The target is a DNA-binding NtrC family response regulator from Pseudoxanthomonas, shown here as a sequence that may be only one of its domains.

Target sequence: MEKVRRVLFVEDEPDIAEVVADALSSEGFEVCVAANGRDALELLHTGIPFDSVITDVSMPDGVSGIDVAHEAARLNPAAKIIVASGHQLGHLPQLPERFEFIPKPYRLMGLLNAIS

The binder is a nanobody. Starting sequence: EVQLVESGGGLVQTGGSLRLSCTASGSILSFYEMGWYRQVPGTQYELVAGIIYIGITYYEDSVKGRFTISRDNAKNTLYLQMNSLKPEDTGMYYCAGVSFSGGGLSWGQGTQVTVSS

This is the structural model for those sequences.
Amino acid sequence: MEKVRRVLFVEDEPDIAEVVADALSSEGFEVCVAANGRDALELLHTGIPFDSVITDVSMPDGVSGIDVAHEAARLNPAAKIIVASGHQLGHLPQLPERFEFIPKPYRLMGLLNAIS
Amino acid sequence: EVQLVESGGGLVQTGGSLRLSCTASGSILSFYEMGWYRQVPGTQYELVAGIIYIGITYYEDSVKGRFTISRDNAKNTLYLQMNSLKPEDTGMYYCAGVSFSGGGLSWGQGTQVTVSS
């Protein structure tokens, strides 16, 4: 009954996106990468169920990672939602208690615990 | 594939110090993140300390103030300075790294640290 754990990873920096996605894939996750919030929303709306979403807060296309996080949570109430930022938590909009916050730069050796 | 080889482990009394080294077969600048794990007998692997490519370091709470992670890019070597050692620090210590070029987590073979009462 075990199914592949699927992750939506939203990151606009290509080199960071590649290294994080590779780390997650090496641990057995199926990773879909979106380079901006618009592409992330499109992926969410394809009907693909994501068990976890990791999203950067600030993105160049005006769709915030917080918007992506809320839509992901709406579509799958059981999904693990992780919001990443270089800013301190106090400088971010009020986040729902179920959302997990992690600082950037990503600590990849610890990131896998957050989504498992 | 960059290989990692640890050294510097040994037997030391409580309160003593050891410096672990991890020599890479290539540039450690190729790593996004490097760190030290330990496995205490009968337990899971525990991340002890890490360093991210821009120089930010972090530590597991039980070793803060006692252990220092550092690197020497010219020597392609990662260090763990362990001070004020306790019997609870006994274990096999592994150097690990996540490369920018992919391939998952690279591990060394480990070096034994034994802290006697």

Residues are numbered in order along each chain. Every structure and every verdict below comes from computation, which estimates how good an interface looks; no experiment stands behind any of it.

## Gly102Lys

Position 102 of the binder lies in CDR3, in a run of glycines near the target's Asp22. Relative to the parent sequence, would Gly102Lys be expected to raise or lower binding to the target?

Lower it, most likely. Gly102 only grazes the target's Asp22, and Lys102 only grazes the target's Ser26 instead. Meanwhile the neighbouring Gly103 loses the hydrogen bond its backbone made to Asp22. A long, charged side chain in place of none probably disturbs this stretch, and a positive charge near an acidic residue is not enough to compensate. The parent sequence stays as it was.

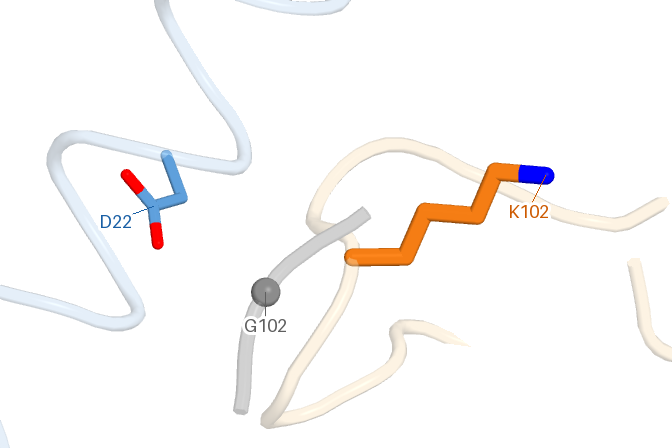
Gly102Lys near the target's Asp22, with the old side chain in gray, the new one in orange and the target in blue. The close-ups each come from a single predicted structure, whose polar contacts are dashed; the text counts only contacts that most of the models share.

## Tyr32Trp + Gly35Phe

Both positions are in the binder's CDR1. Give a verdict on Tyr32Trp + Gly35Phe: tighter, looser or the same predicted binding?

Looser, and by a wide margin. Tyr32 packs against the target's Ile16, Val19, Tyr106 and Leu108, and its side chain hydrogen-bonds to the backbone of Tyr106. Gly35 makes only slight contact with Met109. With both substitutions in place, the model finds no binding arrangement it trusts. Two bulkier side chains may not fit where a tyrosine and a glycine did, but this round cannot say which one matters more. Neither is kept.

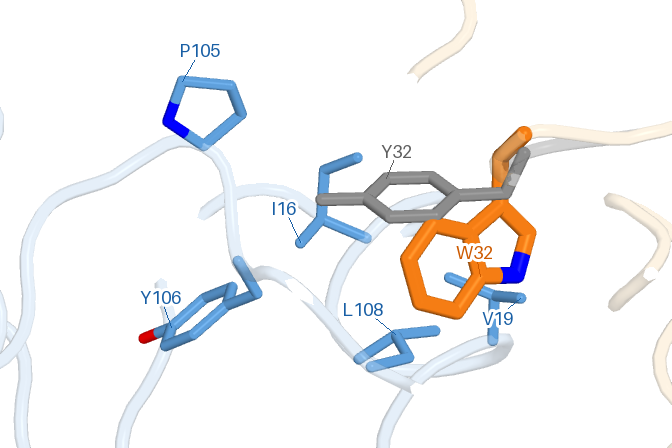
Tyr32Trp laid onto the earlier design's pose, beside the target's Ile16, Val19, Pro105, Tyr106 and Leu108.

## Tyr58Phe + Phe100Gly

One substitution removes a hydroxyl in CDR2; the other removes a whole aromatic ring in CDR3. Is Tyr58Phe + Phe100Gly something you would regret ordering, going by predicted binding?

Probably; binding is expected to get much worse. Tyr58 packs against the target's Arg107, while Phe100 lightly brushes Ile16 and Val19. Afterwards neither position has a dependable placement against the target. Losing the bulk of Phe100 could plausibly hurt, but the two changes are not separated here. The parent sequence is again unchanged.

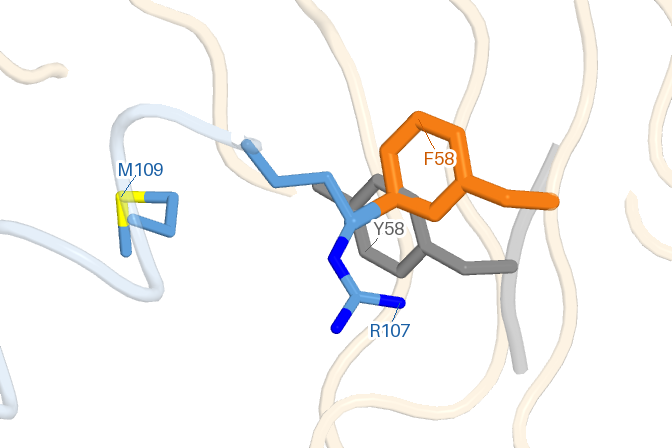
Tyr58Phe beside the target's Arg107 and Met109.

## Ile56Phe + Phe100Arg

Position 56 is in CDR2, and position 100 is back for a second look. Does the Ile56Phe + Phe100Arg variant still hold onto the target as well as before, by prediction?

No, it is expected to hold on far less well. Ile56 packs against the target's Pro105, and Phe100 sits lightly by Ile16 and Val19. The modelled complex loses its reliable pose once both are replaced. A positive charge beside two greasy target residues is a likely burden, though the larger ring at 56 may contribute too. Both substitutions are dropped.

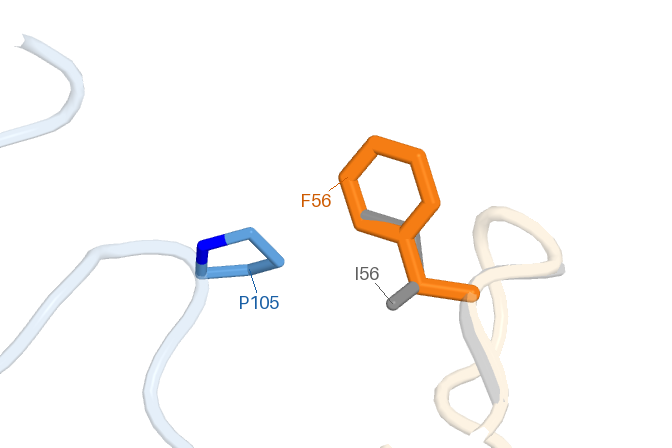
Ile56Phe laid onto the earlier design's pose, beside the target's Pro105.

## Tyr32Glu

Now CDR1's Tyr32 changes alone. Relative to the parent sequence, would Tyr32Glu be expected to raise or lower binding?

Lower it, most likely, and severely. The tyrosine's packing on the target's Ile16, Val19, Tyr106 and Leu108, along with its hydrogen bond to the backbone of Tyr106, gives way to a glutamate that the model cannot place with confidence. The likely reason is that a negative charge with no ring is a poor match for a largely nonpolar patch. Tyr32 remains.

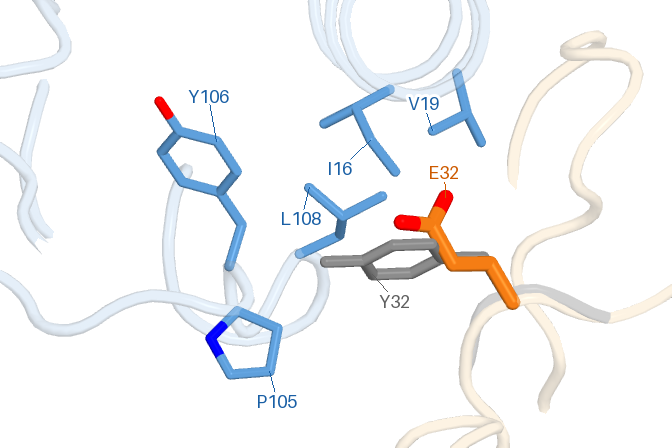
Tyr32Glu laid onto the earlier design's pose, beside the target's Ile16, Val19, Pro105, Tyr106 and Leu108.

## Val98Pro

Val98 sits in CDR3, against the target's Leu108 and Met109. Give a verdict on Val98Pro: tighter, looser or the same predicted binding?

Looser, by a large step. Valine packs on both of those target residues, whereas the proline variant yields no trustworthy pose. Proline is also nonpolar, so greasiness alone is not the issue; its rigid ring restricts the backbone, which may keep CDR3 from taking the shape it needs. Valine stays.

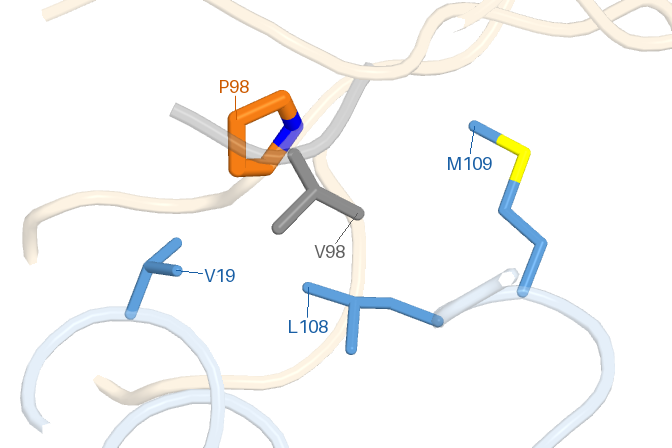
Val98Pro laid onto the earlier design's pose, beside the target's Val19, Leu108 and Met109.

## Ala96Thr

Ala96 is at the start of CDR3, just touching the target's Met109. Is Ala96Thr something you would regret ordering, on predicted binding?

Probably; binding is expected to fall sharply. The contact being replaced is slight, yet with threonine the model no longer settles on a convincing interface. Threonine is both larger and more polar than alanine, and either property could be unwelcome beside a methionine. The alanine is retained.

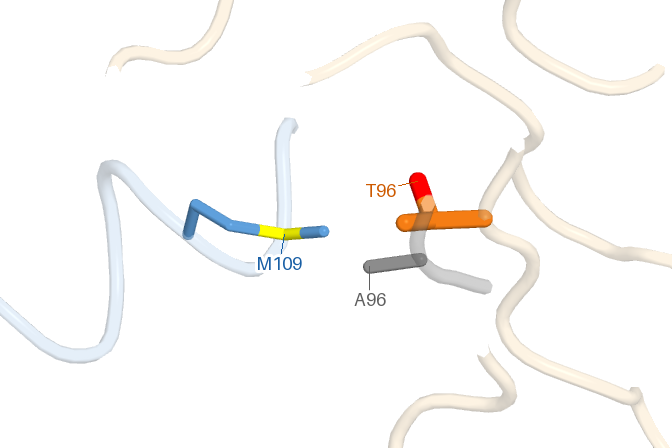
Ala96Thr beside the target's Met109.

## Ile54Thr + Val98Ile

Here a CDR2 residue becomes more polar while a CDR3 residue grows slightly and stays nonpolar. Does the Ile54Thr + Val98Ile variant still hold onto the target as well as before, by prediction?

Yes, and it is expected to do better. Both positions keep their partners: Thr54 packs on the target's Pro105 as Ile54 did, and Ile98 packs on Leu108 and Met109 as Val98 did. The extra bulk of isoleucine may fill that nonpolar contact more fully, but the two substitutions came together, so the gain cannot be assigned to either. Both are carried forward into a new parent sequence.

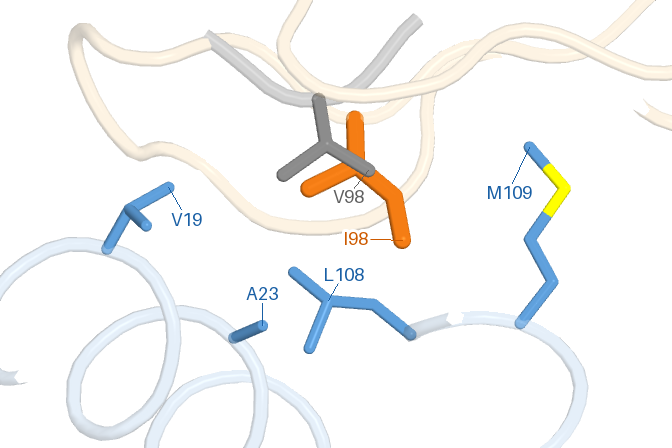
Val98Ile beside the target's Val19, Ala23, Leu108 and Met109.

## Gly97Tyr

Between Ala96 and Ile98 lies a glycine that just reaches the target's Met109. Relative to the parent sequence, would Gly97Tyr be expected to raise or lower binding?

Raise it, most likely. The contacts do not show why: Tyr97 touches Met109 as lightly as the glycine did, and elsewhere two contacts disappear, Thr54's packing on Pro105 and the hydrogen bond from Gly103's backbone to Asp22. The benefit is best taken as an unexplained prediction. Gly97Tyr joins the parent sequence.

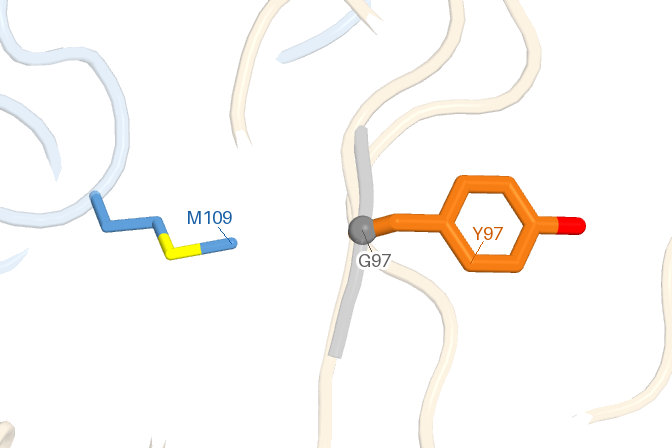
Gly97Tyr beside the target's Met109.

## Ile98Leu + Phe100Tyr

Both CDR3 substitutions look conservative: one nonpolar residue for another, one aromatic for another. Give a verdict on Ile98Leu + Phe100Tyr: tighter, looser or the same predicted binding?

Looser, and much so. Leu98 still packs on the target's Leu108 but loses Met109, while Tyr100 brushes Val19 just as Phe100 did. In CDR2, Ile52 also gives up its packing on Arg107. Leucine's different branching may suit this spot less well than isoleucine's, though the added hydroxyl at 100 cannot be ruled out as a cause. The parent sequence keeps Ile98 and Phe100.

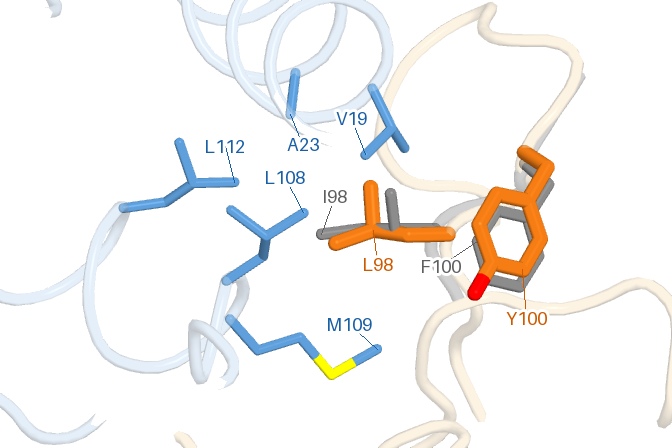
Ile98Leu + Phe100Tyr beside the target's Val19, Ala23, Leu108, Met109 and Leu112.

## Ala96Leu

Position 96 returns, this time with a larger and fully nonpolar side chain. Is Ala96Leu something you would regret ordering, on predicted binding?

Probably; binding is expected to get far worse. Leu96 does pack on the target's Met109, Thr54 regains Pro105, and Phe100 now packs on Asp15 and Val19. Against that, Tyr32 loses Tyr106, and Glu33 loses both its packing on Leu108 and its hydrogen bond to the backbone of Met109. The added bulk probably displaces CDR1 from better contacts. Alanine stays.

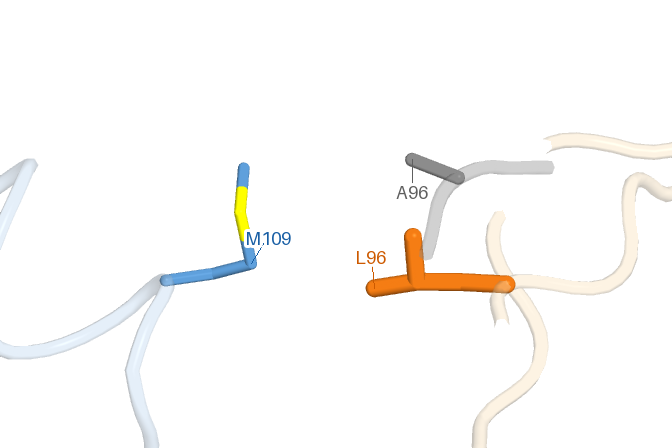
Ala96Leu beside the target's Met109.

## Tyr58Trp

Tyr58, in CDR2, packs on the target's Arg107. Does the Tyr58Trp variant still hold onto the target as well as before, by prediction?

Yes, about equally well. Trp58 also packs on Arg107, as a large aromatic residue plausibly can. Gly103's backbone regains its hydrogen bond to Asp22, but Glu33 loses its packing on Leu108 and Tyr37 loses its packing on Met109. These exchanges are consistent with a neutral result. With no gain predicted, the parent sequence keeps Tyr58.

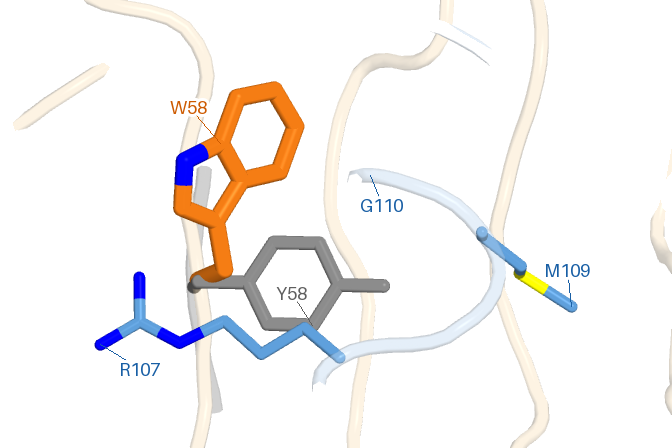
Tyr58Trp beside the target's Arg107, Met109 and Gly110.

## Leu105Asn

Leu105, towards the end of CDR3, packs on the target's Met109. Relative to the parent sequence, would Leu105Asn be expected to raise or lower binding?

Lower it, most likely. Asn105 keeps no steady contact with the target, and Glu33 loses its packing on Leu108 as well. A polar amide is probably a weak substitute for a greasy side chain facing methionine. The leucine is kept.

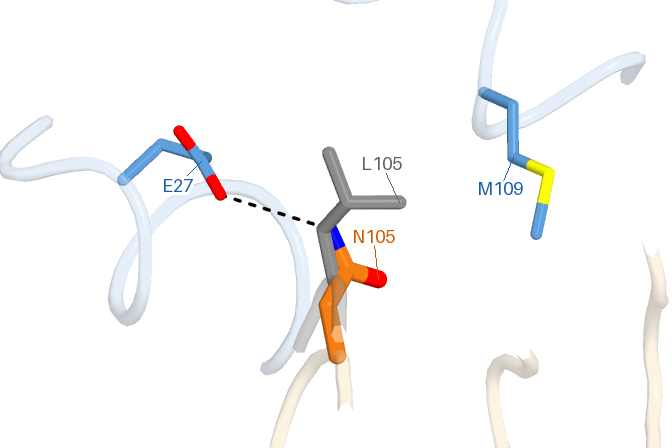
Leu105Asn beside the target's Glu27 and Met109.

## Gly35Leu

Gly35, in CDR1, lightly touches the target's Met109, and here it is replaced on its own. Give a verdict on Gly35Leu: tighter, looser or the same predicted binding?

Looser, by a wide margin. Leucine is nonpolar, like the methionine opposite, yet the modelled complex has no reliable pose. Size is the likelier problem: a spot occupied by glycine may have no room for a branched side chain. Glycine remains.

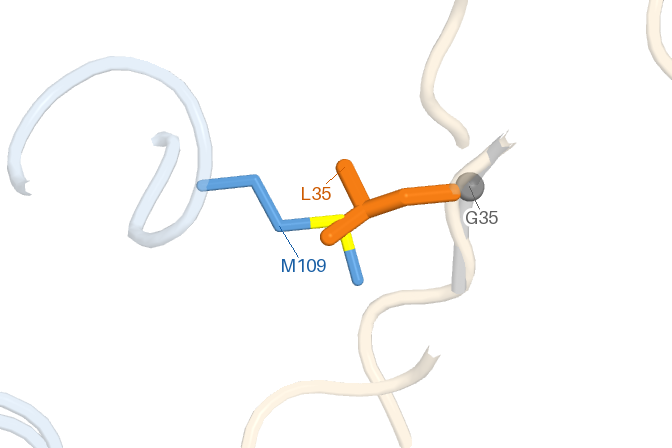
Gly35Leu laid onto the earlier design's pose, beside the target's Met109.

## Tyr32Val

In the current parent sequence, Tyr32 packs on the target's Val19, Tyr106 and Leu108 and hydrogen-bonds to the backbone of Tyr106. Is Tyr32Val something you would regret ordering, on predicted binding?

Probably; binding is expected to drop heavily. Val32 still packs on Val19 and Leu108, but everything tying this position to Tyr106 is gone. A new hydrogen bond from Leu105's backbone to Glu27 does not make up the difference. Valine has neither the ring nor the hydroxyl, which is a reasonable explanation. Tyrosine stays.

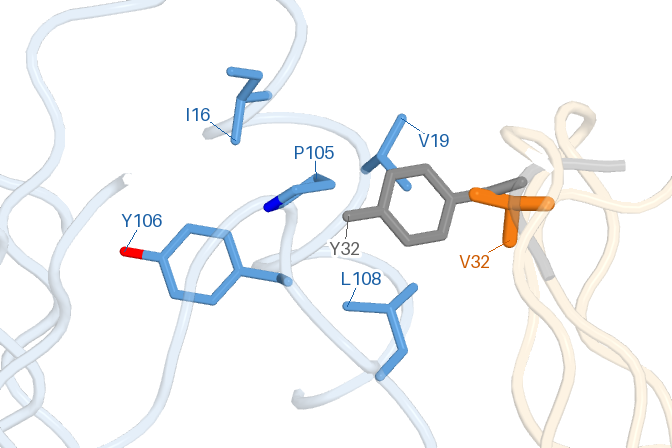
Tyr32Val beside the target's Ile16, Val19, Pro105, Tyr106 and Leu108.

## Tyr32Leu

Leucine is larger than valine and equally nonpolar. Does the Tyr32Leu variant still hold onto the target as well as before, by prediction?

No, it is expected to hold on much less well. Here the model offers no dependable placement for the new side chain at all. Added nonpolar bulk evidently does not replace tyrosine, probably because leucine, too, lacks an aromatic ring and any side-chain hydrogen bonding. The parent sequence is unchanged.

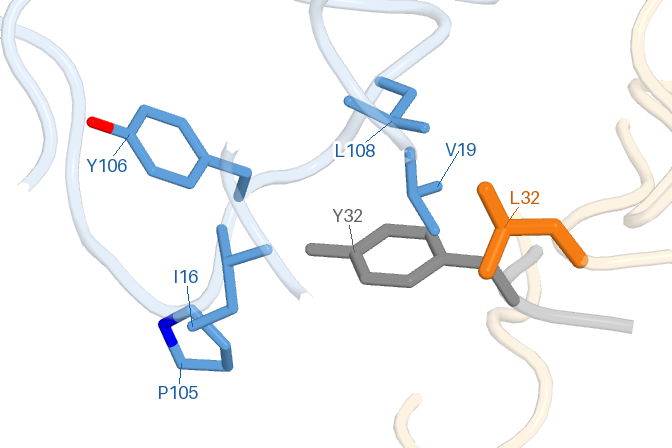
Tyr32Leu beside the target's Ile16, Val19, Pro105, Tyr106 and Leu108.

## Ile52Leu + Tyr58Met

Both residues belong to CDR2: Ile52 packs on the target's Pro105 and Arg107, and Tyr58 packs on Arg107. Relative to the parent sequence, would Ile52Leu + Tyr58Met be expected to raise or lower binding?

Lower it, most likely, and by a lot. Neither new residue has a convincing position at the interface. Swapping an aromatic ring for a flexible chain beside Arg107 may be costly, but the reshaped residue at 52 could matter as well. Both originals are kept.

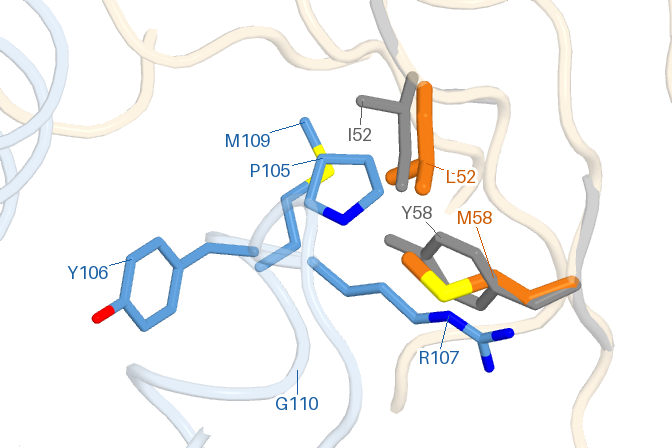
Ile52Leu + Tyr58Met laid onto the earlier design's pose, beside the target's Pro105, Tyr106, Arg107, Met109 and Gly110.

## Phe100Trp

Phe100, in CDR3, barely reaches the target's Val19. Give a verdict on Phe100Trp: tighter, looser or the same predicted binding?

Tighter. Trp100 packs on Asp15, Ile16 and Val19, and Thr54 packs on Pro105 once more. The larger aromatic surface probably covers a mostly nonpolar patch that phenylalanine only skimmed. Phe100Trp is carried forward.

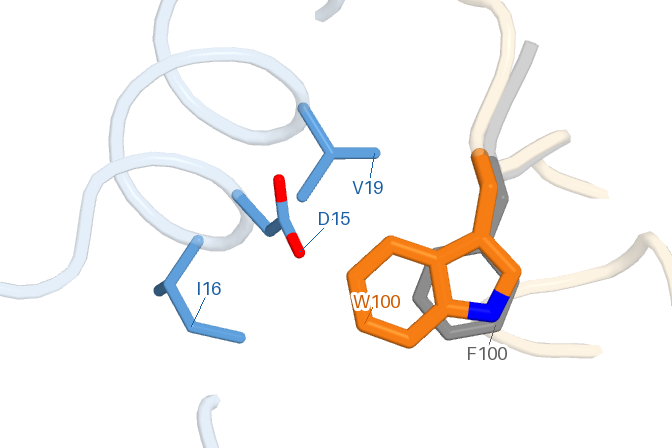
Phe100Trp beside the target's Asp15, Ile16 and Val19.

## What this target wants from a binder

The best design overall carries Ile54Thr, Gly97Tyr, Val98Ile and Phe100Trp, and it is predicted to bind far better than the starting sequence.

Final sequence: EVQLVESGGGLVQTGGSLRLSCTASGSILSFYEMGWYRQVPGTQYELVAGIIYTGITYYEDSVKGRFTISRDNAKNTLYLQMNSLKPEDTGMYYCAYISWSGGGLSWGQGTQVTVSS

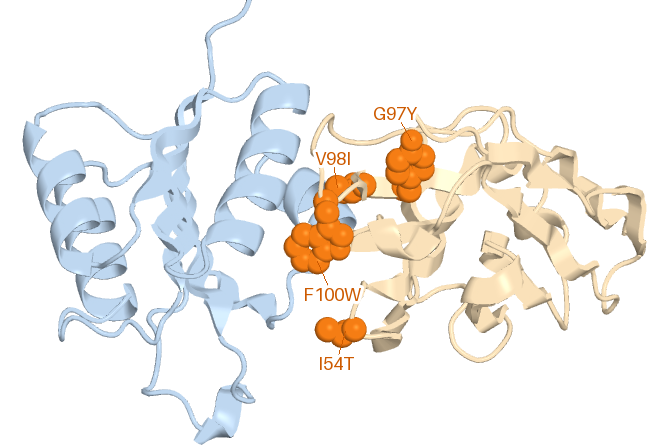
The whole final complex, with the target in pale blue, the binder in pale orange and the side chains that differ from the start as orange spheres.

The predictions favor a tyrosine at position 32, where ring and hydroxyl together serve the target's Val19, Leu108 and Tyr106; glutamate, valine and leucine each fail there alone. Next to it, Glu33 packs on Arg107, where its negative charge suits a positive partner, and hydrogen-bonds to the backbone of Leu108 and Met109. It was never varied, so its importance is inferred.

Around the target's Met109, nonpolar side chains do best: Leu105 outperforms asparagine, and position 98 favors a branched nonpolar residue over proline. Isoleucine's edge over valine there is less certain, since it arrived with Ile54Thr. Position 100 rewards the broad aromatic face of tryptophan against Asp15, Ile16 and Val19. In CDR2, Ile52, Thr54 and Ile56 line the target's Pro105, and position 58 accepts either tyrosine or tryptophan against Arg107.

The predictions advise against bulk at Gly35 and Ala96, and against lysine at Gly102. Yet Gly97 gains from becoming tyrosine, so small residues are not all untouchable. More contact is no guarantee either: Ala96Leu adds packing at its own position and still loses badly, because what happens to Tyr32 and Glu33 appears to matter more.